Minibinder variants against TusB

The target is TusB from Gammaproteobacteria, a subunit of a sulfurtransferase complex that relays sulfur for tRNA modification.

Target sequence: MILHIVNKSPFEHPAWQQCLRTLGEHDSVLLIEDGTLLLSNPSALTSLPPPERLFILGDDAKSRGIALNSAVASVADYGRFVELVAQHAKTLSWF

The site combines an exposed strand near the C terminus of TusB, a neighboring helix and nearby loops. The starting design, an 88-residue minibinder, pairs its third strand with the target strand and lays its helix across the adjoining surface.

Starting sequence: GASIVADLRTGRAIVRFLGKTFEFIAQNPEDEDSQRTHLSILLRLARAMRRELVKRKLAAGEGLSNPPVVRVIVRYPSGRVEEIIIRN

Predicted complex (target, then binder):
């Protein structure tokens, strides 16, 4: 199980598409910074992992005006960020 | 405790937290913007780990007269090494 961190906007960078090509069935994704804009991209909705494996850093989403929907992604605070890192032996950062 | 040792040239970092180690790997380590982003993410993680250590210390009844810190050691592409101490 690998944790994937995406911090670049899908509107400006290929980071999400690159992550998708590497994403394993049991891997988790954490959206931080401009990566939170993925949830504003309607064309990405069909490629998202399920909400139990898709996390969005709440502070970063709020600062960008991203509406938080638990049916789409799990909201993570900083404590959850630490837990996600600790639950995965390896973390890959896509930027 | 907690610590991070990062090499920005290779994009590899070792995160230690509560006696376990975890590997962080940046996918574009030769790009300067990617190096800065990687360091920024690691510093955010270090602050979060410090907050968790504070919570655990308080839960154990120890008080905060000697608050936990997190050490982040960074090797830059130049070979320079910097130590960053996270205290808050």
């Amino acid at each position: 199980m690998i944790l994937h961190i995406v911090n670049k906007s899908p509107f400006e960078h290929p980071a999400w598409q690159q992550c998708l090509r590497t994403l394993g069935e049991h891997d988790s994704v954490l959206l931080i910074e401009d990566g939170t804009l993925l949830l504003s991209n309607p064309s990405a909705l069909t490629s998202l992992p399920p909400p139990e494996r898709l996390f969005i850093l709440g502070d970063d989403a709020k600062s960008r005006g991203i509406a938080l929907n638990s049916a789409v992604a799990s909201v993570a605070d900083y404590g959850r960020f630490v837990e996600l890192v600790a639950q995965h032996a390896k973390t890959l950062s896509w930027f | 405790g907690a610590s991070i040792v990062a090499d920005l040239r290779t994009g590899r970092a070792i995160v230690r937290f509560l006696g376990k180690t975890f590997e962080f790997i940046a996918q574009n380590p030769e790009d300067e913007d990617s190096q800065r982003t990687h360091l920024s993410i690691l510093l955010r993680l270090a602050r979060a780990m410090r907050r968790e250590l504070v919570k655990r210390k308080l839960a154990a009844g120890e008080g905060l007269s000697n608050p936990p810190v997190v050490r982040v050691i960074v090797r830059y592409p130049s070979g320079r090494v910097e130590e960053i101490i996270i205290r808050n």

All structures and effects on binding described here are computed, not measured. Each candidate is made from the incumbent, the best design so far, and compared with it.

1. Binder glutamate 23, whose backbone hydrogen-bonds to target Ala89 and Thr91, is mutated to tyrosine. The candidate is predicted to bind more weakly. The strand pairing survives, although binder Ser34 loses its hydrogen bond to the backbone of target Phe95. The local contacts do not explain the decline.

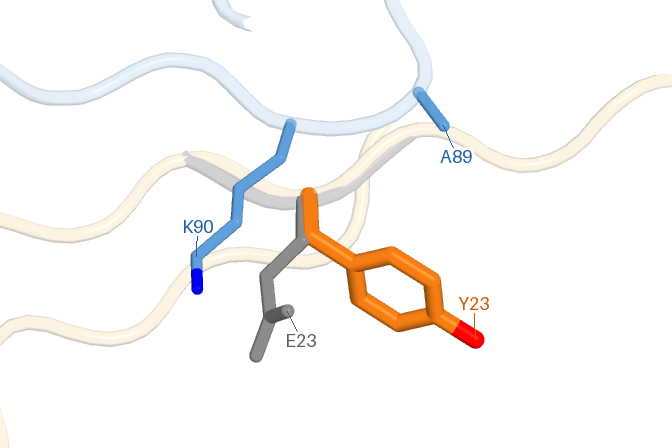
Glutamate 23 to tyrosine, with the old side chain in gray, the new one in orange, and target Ala89 and Lys90 in blue. Dashes in these pictures mark polar contacts in a single prediction; some don't hold up in repeat predictions, and the text doesn't count them.

2. Phenylalanine 24 to serine changes a binder strand residue that rests against target Ile5, Val85 and Thr91. Predicted binding is greatly reduced. Serine only grazes target Thr91 and Ser93, while binder Thr37 gains contact with target Asn7. Removing the ring probably leaves a hydrophobic hollow unfilled.

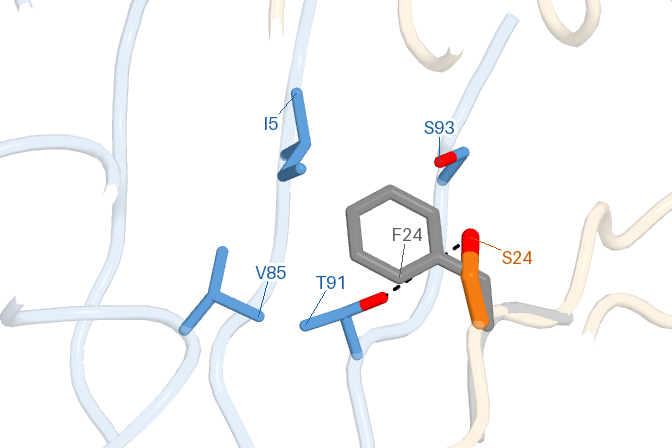
Phenylalanine 24 to serine, with target Ile5, Val85, Thr91 and Ser93.

3. In the binder helix, aspartate 33 to glutamate lengthens a side chain that forms a salt bridge with target Lys8. Predicted binding is essentially unchanged, and the incumbent stays. Glutamate makes the same bridge, so either length appears to serve.

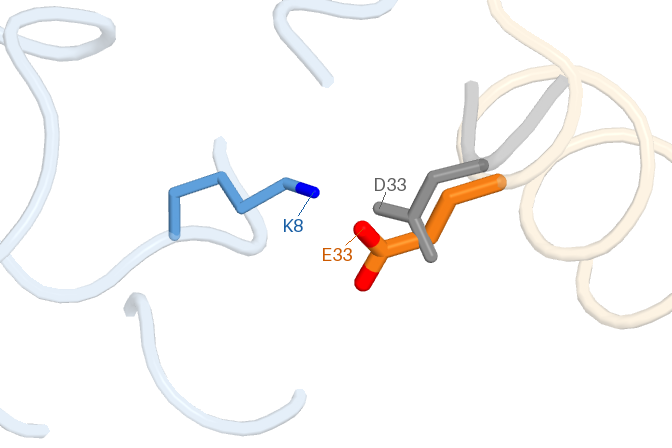
Aspartate 33 to glutamate, beside target Lys8.

4. Alanine 26 to glutamine alters a binder strand residue touching target Phe95. The calculation has no real preference, and alanine is retained. Glutamine touches the same ring and finds no additional partner.

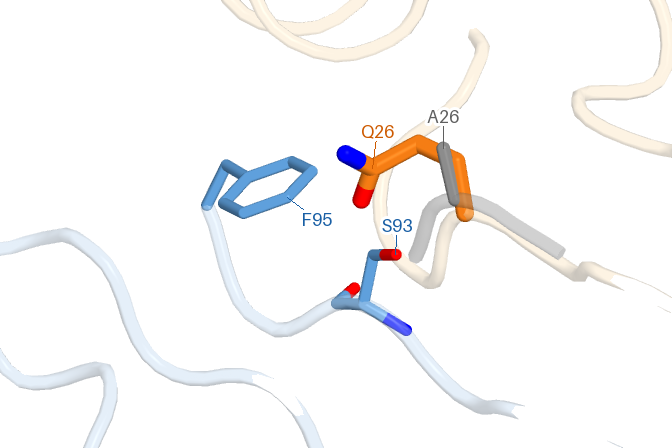
Alanine 26 to glutamine, with target Ser93 and Phe95.

5. Binder leucine 45, which reaches from the helix to target Phe81, Val82 and Val85, is mutated to arginine. The candidate is strongly disfavored by the calculation. It cannot be placed reliably on the target, so its contacts are unknown. The likely problem is the cost of burying a charge among nonpolar side chains.

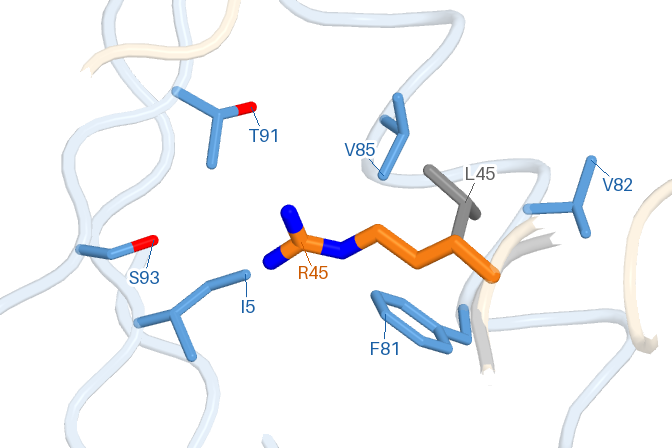
Leucine 45 to arginine, with the variant overlaid on the earlier design's pose near target Phe81, Val82 and Val85.

6. Phenylalanine 24 to threonine replaces the binder ring that meets target Ile5, Val85 and Thr91 with a branched side chain. This candidate is predicted to bind worse. Threonine keeps only the Thr91 contact, and binder Glu23 loses its backbone bond to target Ala89. Although threonine suits strands, it seems, like serine, too small and polar for this space.

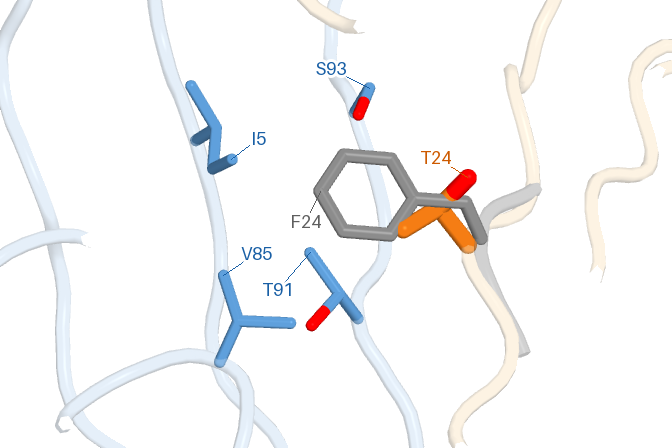
Phenylalanine 24 to threonine, with target Ile5, Val85, Thr91 and Ser93.

7. Binder glutamate 23, paired through its backbone with target Ala89 and Thr91, is mutated to leucine. Predicted binding is reduced. Only the bond to Thr91 remains. Taken with the tyrosine result, this may reflect a preference for an acidic residue near target Lys90, though no salt bridge is seen.

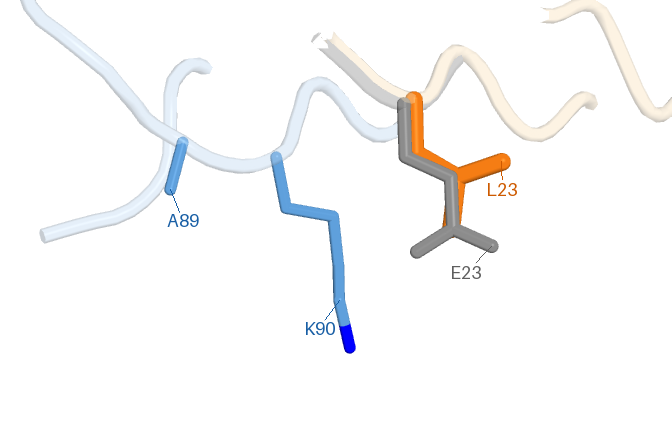
Glutamate 23 to leucine, near target Ala89 and Lys90.

8. Isoleucine 25 to tyrosine changes a binder residue that lies against target Lys90 and Leu92 and makes backbone bonds with Thr91 and Ser93. Predicted binding is about the same, so isoleucine stays. Tyrosine preserves all these contacts, suggesting some tolerance of side-chain shape. Elsewhere, binder Arg51 meets target Tyr78, and binder Ser34 loses its hydrogen bond.

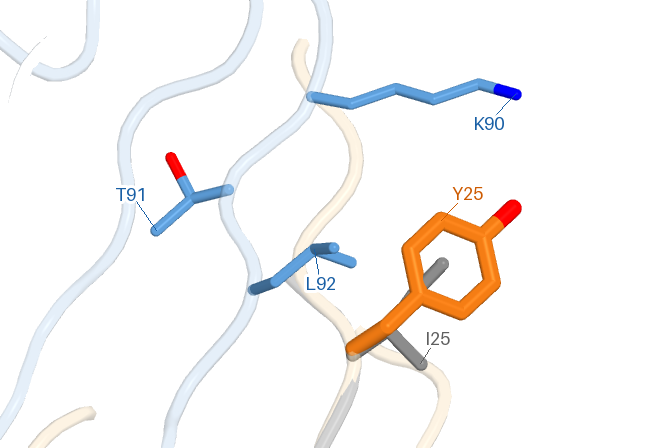
Isoleucine 25 to tyrosine, with target Lys90, Thr91 and Leu92.

9. Serine 34 to valine and methionine 49 to valine are made together in the binder helix. The serine touches target Phe95 and hydrogen-bonds to its backbone, while the methionine touches target Val82. The calculation rates the pair about level with the incumbent, and neither is kept. Both valines maintain the nonpolar contacts, which may be enough here. The hydrogen bond disappears, as do the links from binder Phe24 to target Ile5 and from binder Asp33 to target Lys8.

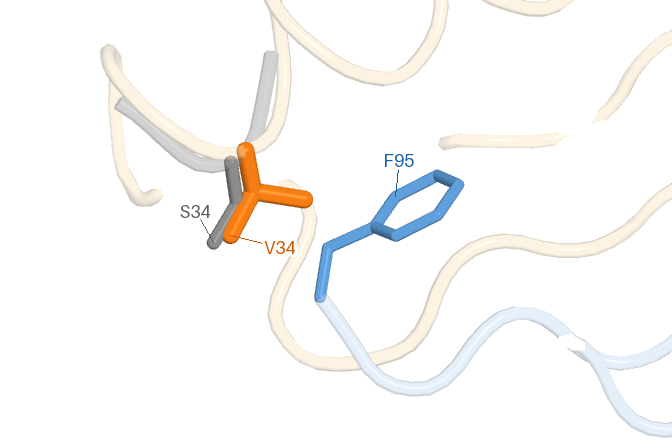
Serine 34 to valine, beside target Phe95.

10. Alanine 48 to leucine enlarges a binder helix residue that sits against target Tyr78. The candidate is predicted to bind much more weakly. Leucine reaches target Tyr78, Phe81 and Val82, but binder Leu45 loses Phe81 and Val82, and binder Ser34 loses its hydrogen bond. The added bulk probably displaces its neighbor where the helices approach closely.

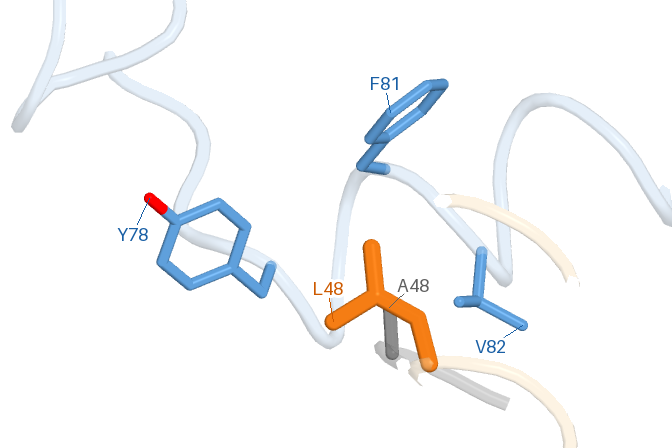
Alanine 48 to leucine, with target Tyr78, Phe81 and Val82.

11. Binder methionine 49, in contact with target Val82, is mutated to asparagine. Predicted binding is sharply reduced. Asparagine hardly reaches Val82. Since valine was tolerated in candidate 9, polarity is a likelier cause than shortness alone.

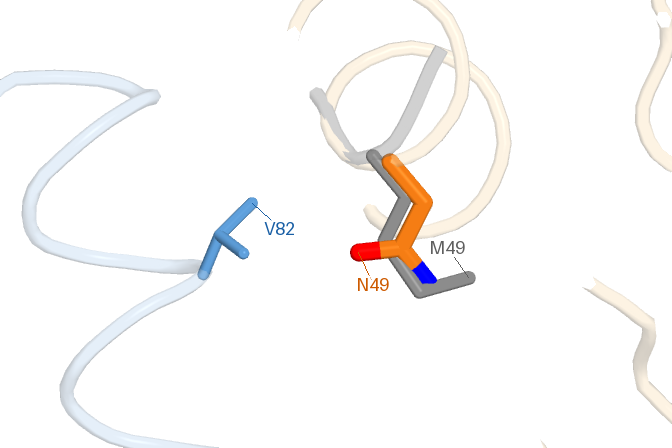
Methionine 49 to asparagine, beside target Val82.

12. Threonine 37 to alanine trims a binder helix residue lying against target Phe95. The candidate is predicted to bind more tightly and becomes the incumbent. Alanine still touches Phe95, while the salt bridge from binder Asp33 to target Lys8 is lost. The contacts offer no clear explanation, though removing a hydroxyl beside the ring may make burial easier.

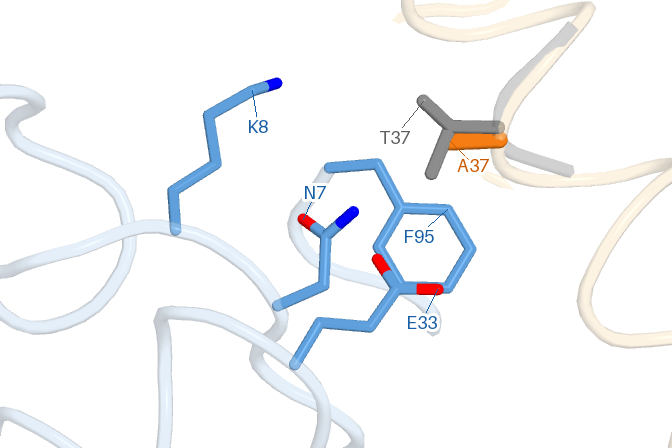
Threonine 37 to alanine, with target Asn7, Lys8, Glu33 and Phe95.

13. Phenylalanine 17 to tyrosine, in the binder's second strand, accompanies isoleucine 41 to phenylalanine in its helix. Phe17 touches target Val82, and Ile41 touches target Ile32 and Phe95. Predicted binding is improved, and both mutations are carried forward. Tyr17 keeps its contact, while Phe41 adds target Ile5 and Phe81. The surrounding packing shifts: binder Ala48 and Glu52 gain target Phe81 and Val82, respectively, while binder Phe22, Phe24 and Leu45 lose target Val85, Ile5 and Val82. The new ring at 41 plausibly fills the hydrophobic pocket more fully, but neither mutation is tested alone.

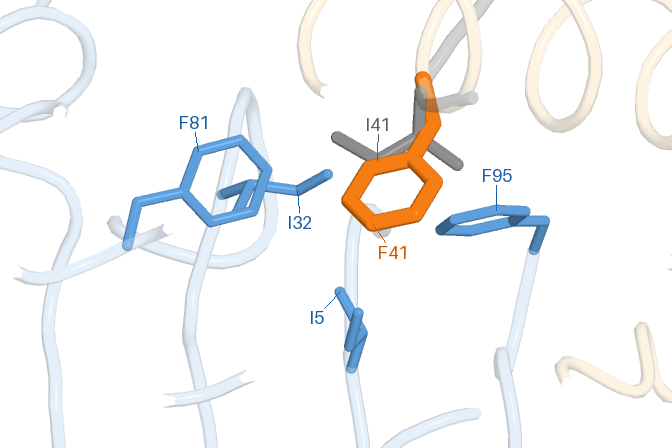
Isoleucine 41 to phenylalanine, with target Ile5, Ile32, Phe81 and Phe95.

14. Binder arginine 44, which forms salt bridges with target Glu33 and Asp60 and a hydrogen bond with target Tyr78, is mutated to alanine. The candidate is predicted to bind far worse. Alanine offers only a nonpolar contact with Tyr78, presumably leaving the target's acidic patch without a countercharge.

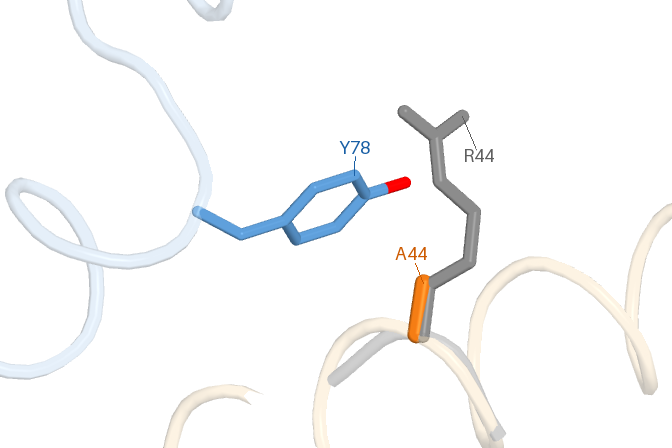
Arginine 44 to alanine beside target Tyr78, with the old binder overlaid on the new pose.

15. Phenylalanine 41 to tryptophan enlarges the binder ring seated among target Ile5, Ile32, Phe81 and Phe95. The calculation strongly disfavors it. Tryptophan keeps those partners and adds target Leu30, while binder Ser34 loses its hydrogen bond to target Phe95. Despite the wider contact, the ring may be too large to fit without strain.

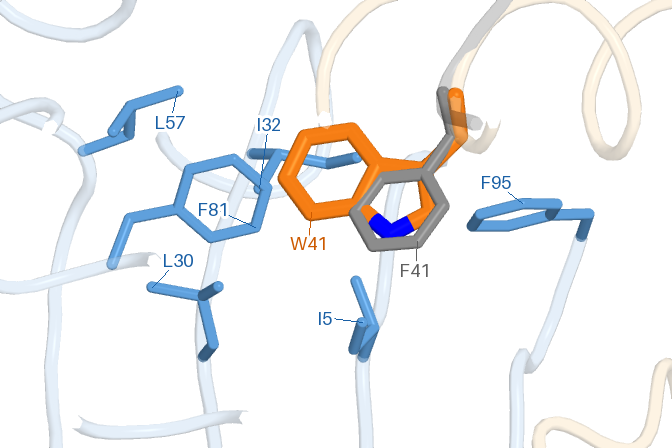
Phenylalanine 41 to tryptophan, with target Ile5, Leu30, Ile32, Leu57, Phe81 and Phe95.

16. Serine 40 to arginine changes a binder helix residue that has no consistent contact with the target. The candidate is predicted to bind better and takes over as incumbent. Arg40 forms a salt bridge with target Glu33, although binder Ser34 loses its hydrogen bond and binder Phe41 no longer touches target Ile32. Extra positive charge, a helical turn from binder Arg44, likely complements the acidic patch.

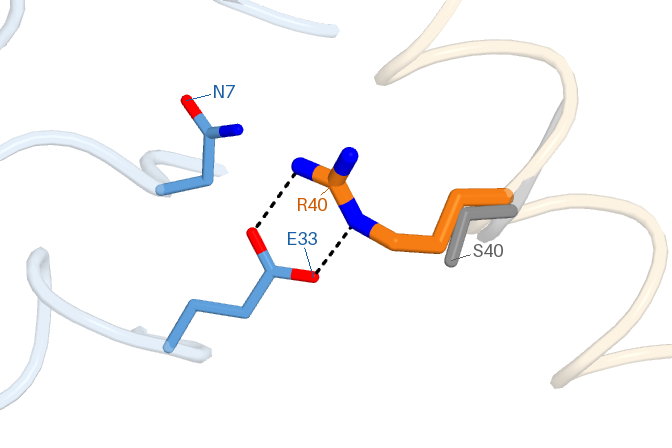
Serine 40 to arginine, with target Asn7 and Glu33.

17. Phenylalanine 22 to leucine and alanine 37 to isoleucine alter binder residues touching target Ala86 and Phe95, respectively. Predicted binding is effectively unchanged, and the incumbent stands. Both contacts persist, and Leu22 adds target Val85. Binder Tyr17 and Lys20 also engage target Ala86, and binder Ser34 regains its hydrogen bond. Both positions seem to accept other nonpolar residues, although opposing effects could be canceling.

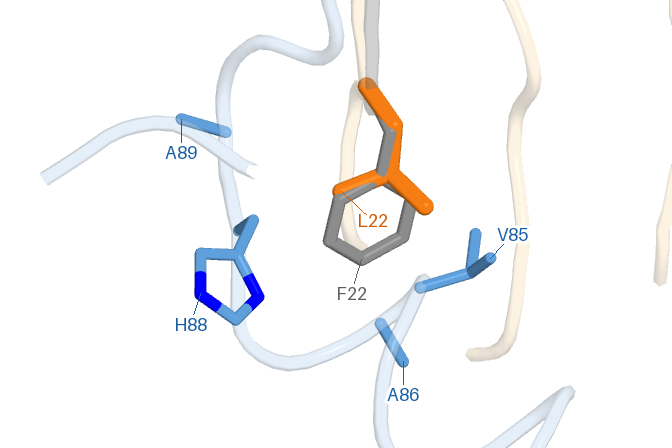
Phenylalanine 22 to leucine, with target Val85, Ala86, His88 and Ala89.

18. Glutamine 27 to valine is combined with valine 54 to alanine. Binder Gln27 lies against target Leu92 and Trp94 and makes a backbone bond with Ser93, whereas binder Val54 has no lasting target contact. The candidate is predicted to bind about equally well and is not adopted. Val27 keeps the backbone bond and the Trp94 contact, and leans on Ser93 in place of Leu92. The preserved pairing may explain the indifference.

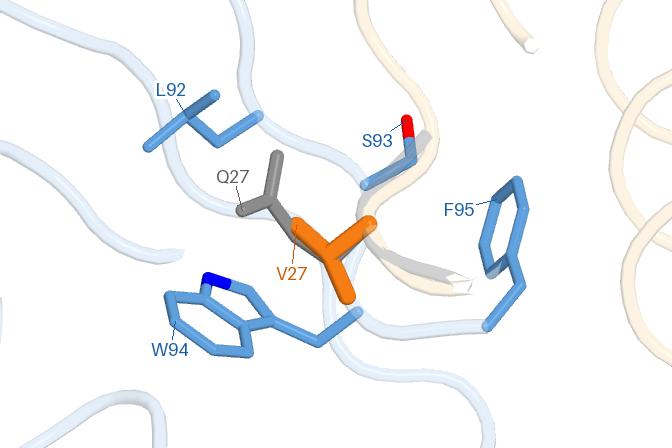
Glutamine 27 to valine, with target Leu92, Ser93, Trp94 and Phe95.

19. Methionine 49 to tyrosine places an aromatic ring at the binder position facing target Val82. Predicted binding is greatly reduced. Tyrosine still touches Val82, but binder Leu45 loses target Val85 and binder Ala48 loses target Phe81. On the strand, binder Phe22 and Ile25 pick up target Val85 and Lys90. The rigid ring probably wedges the helices apart.

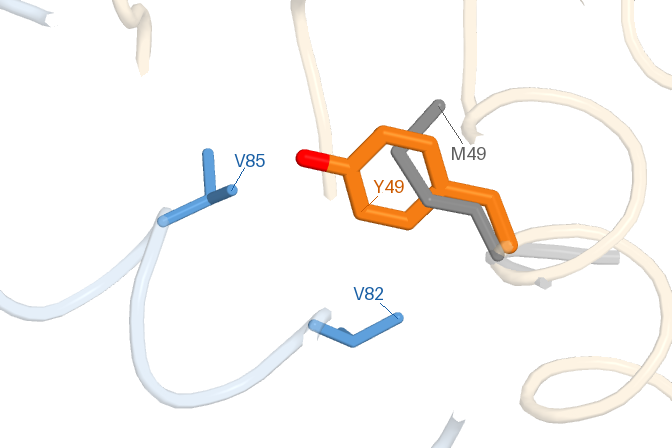
Methionine 49 to tyrosine, with target Val82 and Val85.

The best design overall is candidate 16, which carries phenylalanine 17 to tyrosine, threonine 37 to alanine, serine 40 to arginine and isoleucine 41 to phenylalanine. It is predicted to bind far more tightly than the starting design, and its interface is modelled with confidence.

Its sequence: GASIVADLRTGRAIVRYLGKTFEFIAQNPEDEDSQRAHLRFLLRLARAMRRELVKRKLAAGEGLSNPPVVRVIVRYPSGRVEEIIIRN

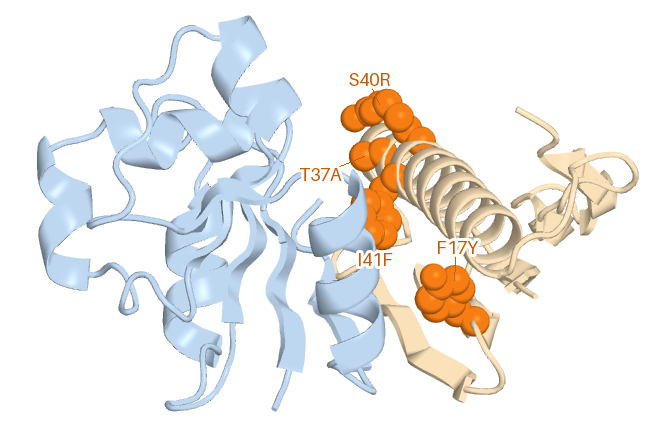
The whole final complex, with the target in pale blue, the binder in pale orange and the side chains that differ from the start as orange spheres.

Against TusB, the predictions favor a binder that combines strand pairing, closely fitted hydrophobic packing and positive charge. The backbones of binder residues 23, 25 and 27 pair with target Ala89, Thr91 and Ser93. Side chains at 25 to 27 have some latitude, while glutamate is preferred to tyrosine or leucine at 23. The target's nonpolar surface, formed by Ile5, Phe81, Val82, Val85 and Phe95, is best matched by phenylalanine at binder position 24, leucine at 45, alanine at 37 and 48, and a moderately sized nonpolar residue such as methionine at 49. Phenylalanine at 41 is favored together with tyrosine at 17. Arginines at binder positions 40 and 44 complement target Glu33 and Asp60.

The predictions disfavor small polar residues at binder position 24, a buried charge at 45, a polar residue at 49 and removal of Arg44. They also disfavor overfilling: tryptophan at 41, leucine at 48 and tyrosine at 49 all keep or extend their own contacts, yet each greatly reduces predicted binding.